A helical minibinder for undecaprenyl-phosphate 4-deoxy-4-formamido-L-arabinose transferase

A tyrosine, with its broad ring and hydroxyl tip, stands out among the mostly greasy helical residues at this site on undecaprenyl-phosphate 4-deoxy-4-formamido-L-arabinose transferase. A 65-residue minibinder faces it with two helices. Every structure here is a prediction, and every binding outcome is computed from those structures rather than measured.

The target: MSPIQKLSIIMPAYNEGQSIHLILEKIKGVQLQAGINKEVIIVNDASTDNTEAAVLQYREANPELNILYICQPENRGKGAALHAGIARATGEYLIIQDADLEYDPQEYNDLLQPVLKGMADVVYGSRFMGSNPHRILFFWHTLGNNFLTFISNMFTNLNLTDMETCYKLFRTELIQGLVLREKRFGFEPEVTAKMARIPGIRIYEVGISYYGRTYAEGKKIGWQDGVRALYCILKYGLLRIK

The starting binder: DHHEEIRRKRRQLFVIRQLIPIVAGMKEQADKDGDHDKYEALKELLDLIRELEEMLEKEIEEAEQ

Folding the sequences together gives this model.
């Protein structure tokens, strides 16, 4: 018997009405190994466009895909949407899937490998490992991301190569047992610090593809996001807030 | 190991101290640029960094007693 029968896919969504069907179609097309079933949990962060209609229409047209739809009463941020989705997860493991197309769901099977071998509680995807396709980013943006990962590693005593990655796979009961506080930005440094403190935690890293966008193509990462990330690394890594 | 713990805290303190002038300089520049939101975020970060400096200094002092 596989240690996992169901994978919960947590998808925060805000104003993704033009594209959410595309990522859902990719998820539907993934054949998970070992007969693992999919549970998609979509948390709509009070979108102002047609995101809700797009999700409901897709769900009605595709009853074979298990979709749980949750709409927040008001915009609360990506972290809060993740918290709501994590709370509803019923799979033995869960994964975070942004509603954009920067990360490829076909790689769920790669992330599951350490889990299927009985070795992992947590698996991080890394845009900087392996030979998988990944878009070449500007040098200084990569250096900034590496700096944040380095500082996080120093305070968590981990050796991750890509702490900020979207693709994080967790044993559901472990992450549901955490008090997660960051409602807007900072989910990644917070969850990393708190997972690192769990006695006997088994964390693996697997190379993934990455199809990121530039600022000209609509990338929305700014200086404020980097400042907040560093703040959260220090707060949760060094202050050790539960 | 007690000595390894103290060395680890000293390395953390060193990094924290290097961040202080960098973040303070960035905060001053944000003020000159009139970027209020960036200034407030950097001020909050600097306040945390100074709190952490004091915490680490105290922990090292207590561990050496």

That tyrosine is the target's Tyr231. Below, residues numbered up to 65 belong to the binder, and all higher numbers to the target.

1. Should we expect V15M, D37S, L42F and L45I to boost binding? No, a steep decline is predicted. In the starting design, Val15 rests on Met154, Leu42 on Val227, and Leu45 on Val227, Leu230 and Tyr231, while Asp37 has no steady partner. The variant cannot be placed reliably. Reshaping several greasy contacts at once may spoil the fit, but no single change can be blamed.

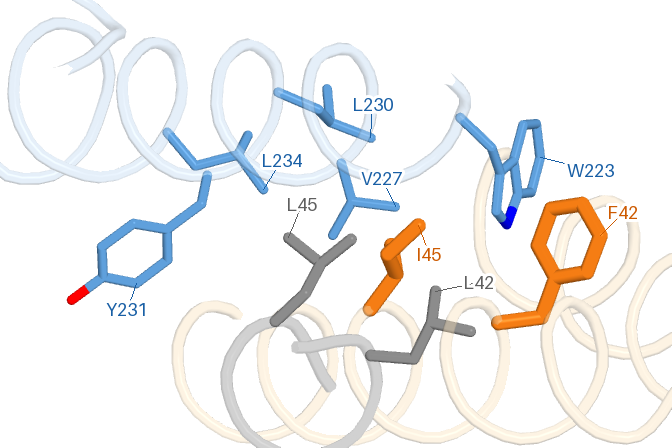
L45I and L42F near Trp223, Val227, Leu230, Tyr231 and Leu234, with old side chains gray, new ones orange and target residues blue. In every panel, a dashed line is a polar contact in that particular model; the text follows the consensus of the predictions, so the two can differ.

2. Do E44L, L48E, I49W and E51N weaken binding? Yes, severely, in the prediction. On the second helix, Glu44 lies against Tyr231, Leu48 against Tyr231, Leu234, Lys235 and Leu239, and Ile49 against Leu234; Glu51 only grazes Leu239. No dependable pose remains. Burying a charge at 48 or crowding 49 with tryptophan could each be costly.

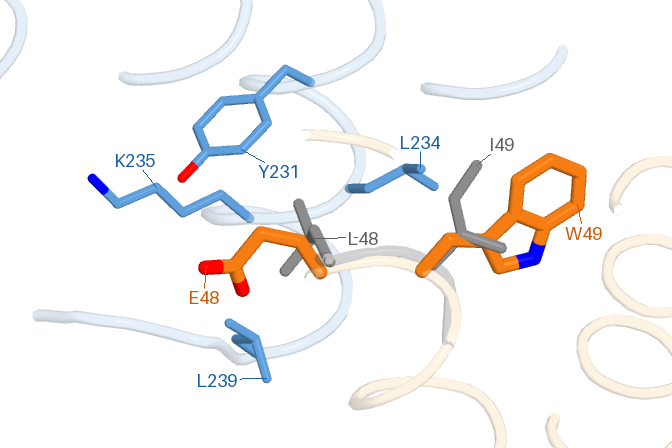
L48E and I49W, overlaid on the earlier pose, near Tyr231, Leu234, Lys235 and Leu239.

3. Does binding survive I16R and D37N intact? No, it is predicted to weaken greatly. Ile16, on the first helix, sits against Leu238, and the variant finds no convincing placement. Since Asp37 has no regular contact, the likelier cause is a charged arginine facing leucine, though the pair is not separated.

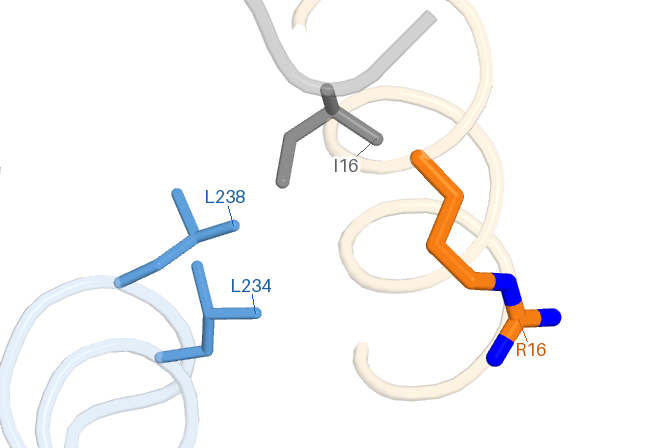
I16R beside Leu234 and Leu238.

4. Are L19V and A41G likely to boost binding? No, expect a large decline. Leu19 only brushes Phe147 and Leu234, and Ala41 brushes Val227, yet the pose becomes uncertain. Such light contacts hardly explain the loss. Both replacements are poorer helix formers, which may matter.

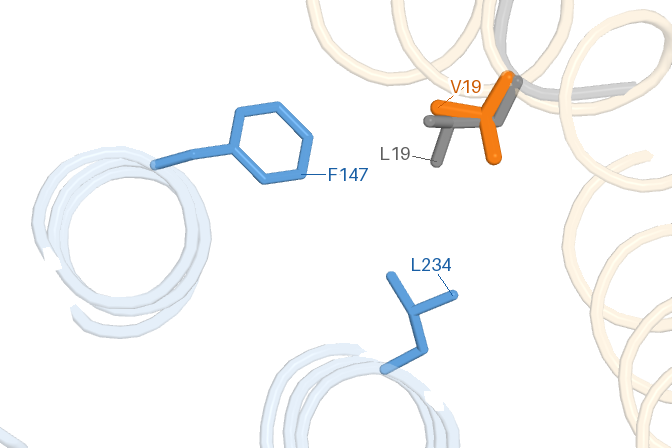
L19V, overlaid on the earlier pose, near Phe147 and Leu234.

5. Does D37E weaken binding? No, it is predicted to strengthen it. Asp37 has no steady contact, whereas Glu37 lies against Trp223. The charge is the same, so the extra methylene plausibly supplies the reach to meet the ring. This variant becomes the running best.

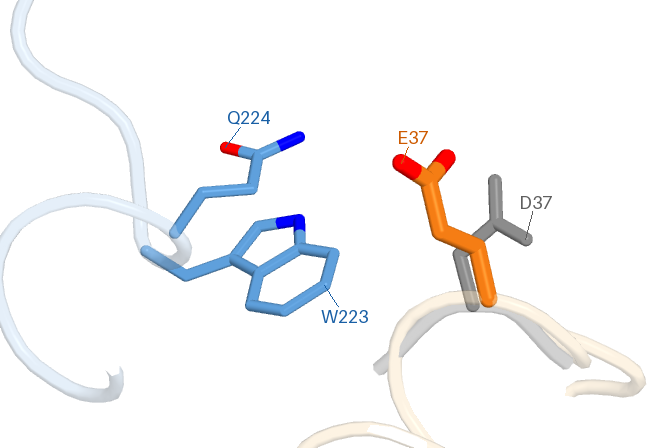
D37E near Trp223 and Gln224.

6. Does binding come through V15I, K38V, L48M and E51W intact? No, the modelled binding falls sharply. In the running best, Val15 meets Met154, Lys38 meets Trp223, and Leu48 meets Tyr231 and Lys235, with Glu51 free. The variant has no trustworthy pose. Valine may be too short to replace lysine's long stem against tryptophan, but the other changes could matter as much.

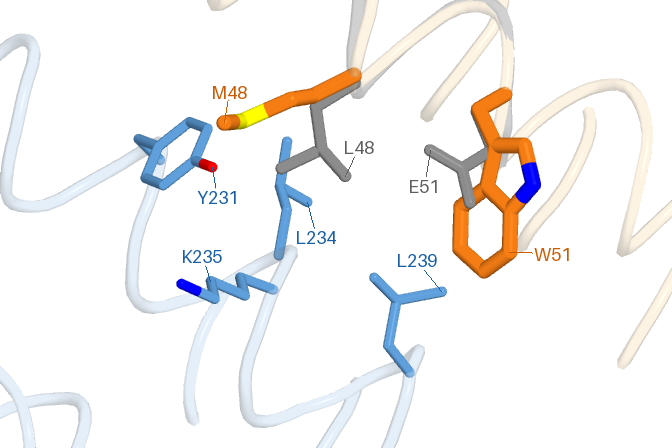
L48M and E51W, overlaid on the earlier pose, near Tyr231, Leu234, Lys235 and Leu239.

7. Should we expect a boost from Q12M, E37N, L48I and L52F? No, a large drop is predicted. Each alters a contact: Gln12 with Phe155, Glu37 with Trp223, Leu48 with Tyr231 and Lys235, and Leu52 with Leu234, Leu238 and Leu239. The binder's position is now unresolved. Branching at 48 or extra bulk at 52 may fit badly, even though both stay hydrophobic.

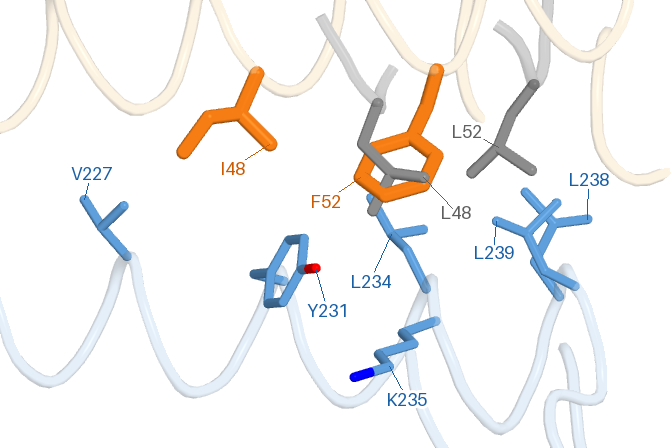
L52F and L48I near Tyr231, Leu234, Lys235, Leu238 and Leu239.

8. Do I22M, I49E, E51V and E61A weaken binding? No, the prediction is stronger binding. Met22 reaches Phe147, which Ile22 does not, and Glu49 keeps the contact Ile49 makes with Leu234, presumably through its stem. Positions 51 and 61 have no steady partner before or after, and Leu45 loses its packing on Val227. The credit belongs to the group, which is carried forward in the running best.

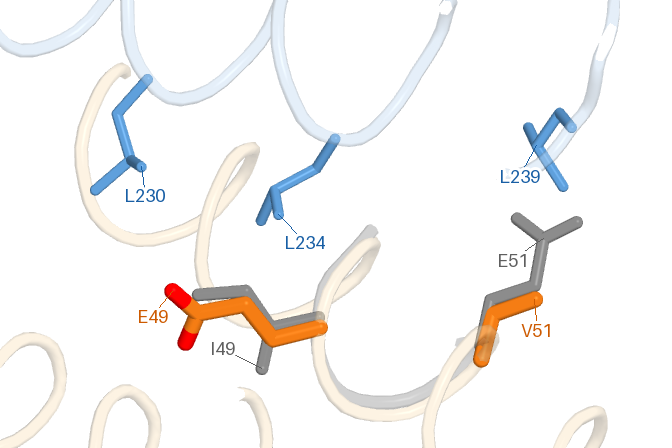
I49E and E51V near Leu230, Leu234 and Leu239.

9. Does binding survive L19G and L45E intact? No, it is computed to be far weaker. Leu19, by now settled against Phe147 and Leu234, gives way to a glycine that just skims Tyr231. Leu45 lies on Leu230 and Tyr231, but Glu45, in a different pose, meets Arg184 and forms a salt bridge with Arg228. That charge pair apparently cannot repay the lost greasy packing.

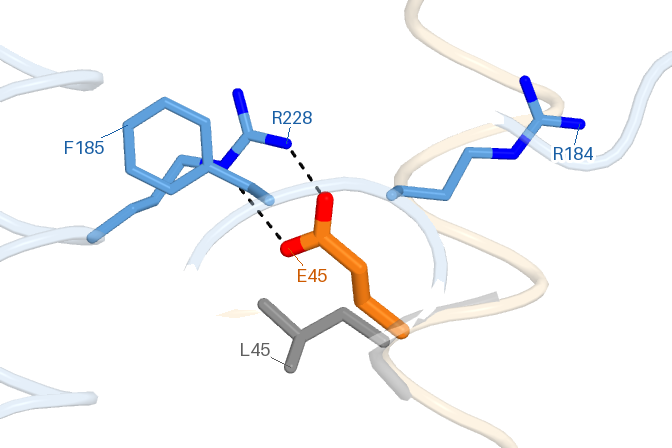
L45E near Arg184, Phe185 and Arg228, with the old binder overlaid on the new pose.

10. Is M22I likely to boost binding? No, expect essentially no change. Met22 touches Phe147 and Ile22 has no steady contact, so this contact seems dispensable and is unlikely to explain the gain in trial 8 alone. The running best keeps methionine.

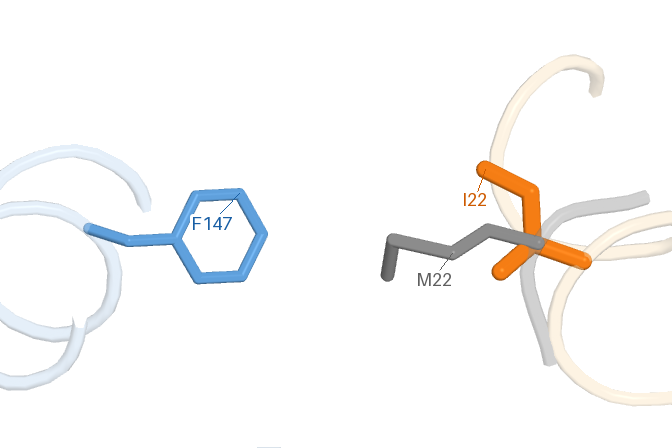
M22I near Phe147.

11. Do E28A and L52G weaken binding? No, they are predicted to strengthen it. Position 28 stays out of contact, and Gly52 only grazes Leu238 and Leu239, giving up the packing of Leu52 on those residues and Leu234. In exchange, Val51 and Met55 settle onto Leu239, and Gln12 hydrogen-bonds to the backbone of Met154. Removing bulk may let the helices seat differently, though neither change is tested alone. Both enter the running best.

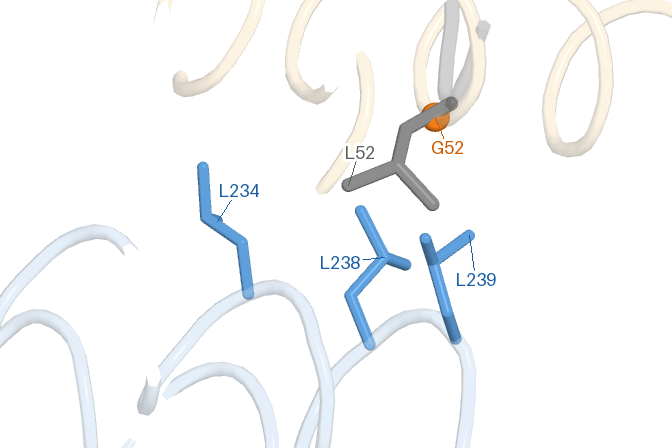
L52G near Leu234, Leu238 and Leu239.

12. Does binding hold up under L42I, E44D, L48F and E49S? No, the predicted loss is large. Glu44 now packs against Tyr231 and hydrogen-bonds to it, while the shorter Asp44 scarcely reaches it. Phe48 keeps Tyr231, Lys235 and Leu239 but loses Leu234. Ile42 retains Val227, and position 49 remains marginal. Elsewhere, Ile16 loses Phe155, while Leu19 gains Ile151 and Met22 regains Phe147. A poorer fit around the tyrosine and Leu234 is a plausible cause.

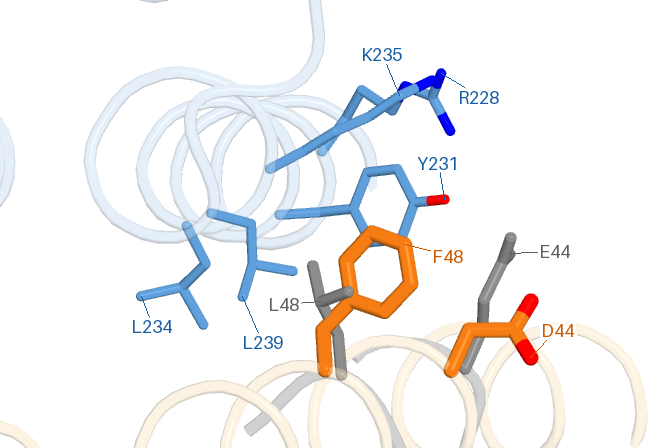
L48F and E44D near Arg228, Tyr231, Leu234, Lys235 and Leu239.

13. Should we expect E5R and K58R to boost binding? No, the prediction hardly moves. Neither position has a steady target contact before or after, which probably explains why even a charge reversal passes unnoticed. The running best stands.

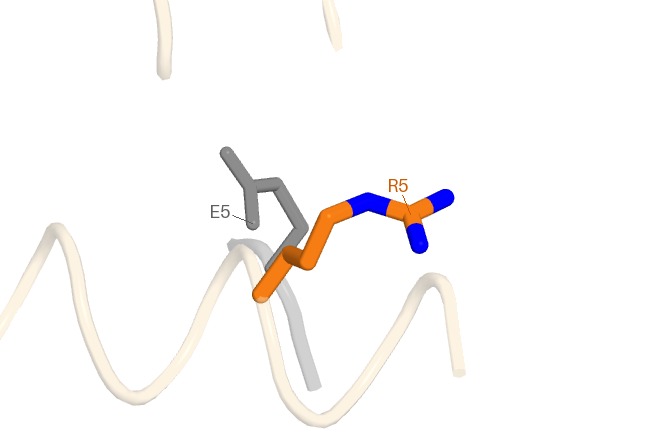
E5R, with no target residue near enough to draw.

14. Do R7M and K32R weaken binding? No, modelled binding looks unaffected. Both first-helix positions remain clear of the target. The hydrogen bond from Glu44 to Tyr231 disappears without evident cost, suggesting that it is not essential. Neither change is kept.

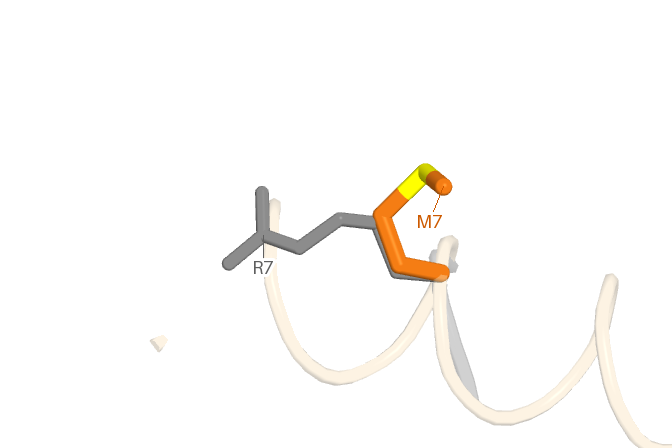
R7M, with no target residue near enough to draw.

15. Does binding survive E37D intact? Yes, it is predicted to stay about the same. Glu37 by now only brushes Gln224, and Asp37 brushes Trp223; the Glu44 hydrogen bond is lost again. The advantage of glutamate in trial 5 thus seems to depend on a pose that brings it against the tryptophan. Glu37 stays.

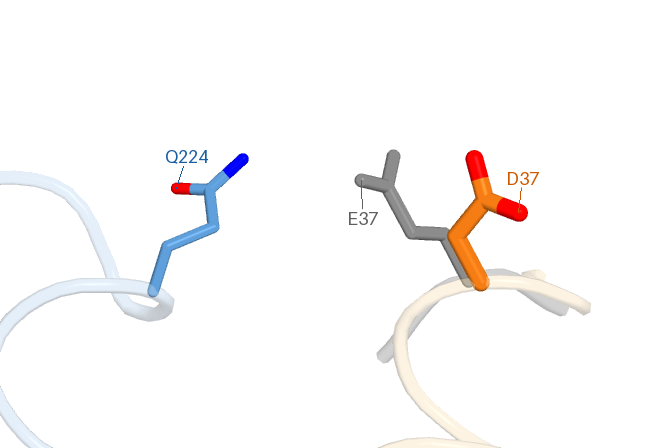
E37D near Gln224.

16. Are I6L, I16L, L42H and E49M likely to boost binding? No, expect little difference. Ile16 touches Phe155, Leu234 and Leu238, whereas Leu16 keeps only Leu234. His42 holds the Val227 contact of Leu42 and adds Trp223. Position 49 stays marginal, position 6 stays free, and the Glu44 hydrogen bond drops out. Gains and losses may cancel, and the running best is unchanged.

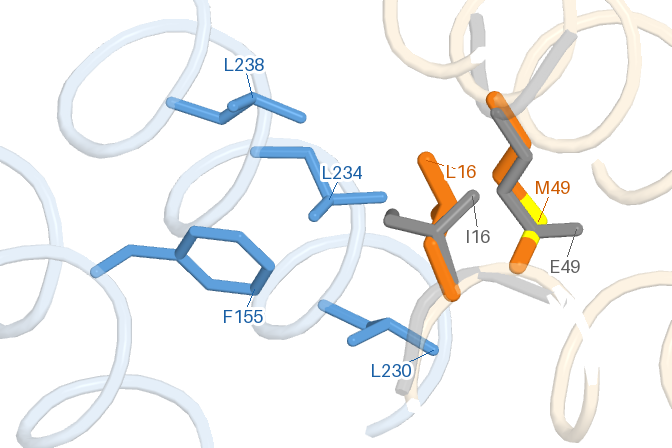
I16L and E49M near Phe155, Leu230, Leu234 and Leu238.

The best design overall comes from trial 11 and carries I22M, E28A, D37E, I49E, E51V, L52G and E61A. Its interface is confidently modelled, and its predicted binding is far better than the start's.

The final binder: DHHEEIRRKRRQLFVIRQLIPMVAGMKAQADKDGDHEKYEALKELLDLERVGEEMLEKEIAEAEQ

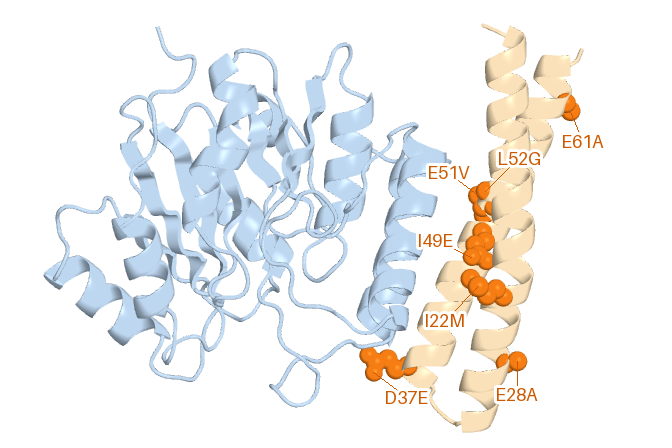
The final complex, with the target pale blue, the binder pale orange and side chains that differ from the start as orange spheres.

What does this target want? The predictions favor a largely hydrophobic face across both helices. On the first, Val15 covers Met154, Ile16 covers Phe155, Leu234 and Leu238, and Leu19 covers Phe147, while the polar Gln12 lies on Phe155 and bonds to the Met154 backbone. On the second, Leu45 and Leu48 meet Tyr231 and its neighbors, the long stems of Lys38 and Glu44 lie against Trp223 and Tyr231, and Leu42 meets Val227. Farther along, the predictions favor glycine at 52 with greasy Val51, Met55 and Leu56 around Leu238 and Leu239.

They argue against charges at 16, 45 or 48 and against shrinking Leu19. Every variant replacing Leu45 or Leu48 fares far worse in the models, even with another hydrophobic residue, though always alongside other changes. Positions 22 and 49 appear more forgiving, and the changes tried at 5, 7, 32 and 58, away from the target, make little predicted difference.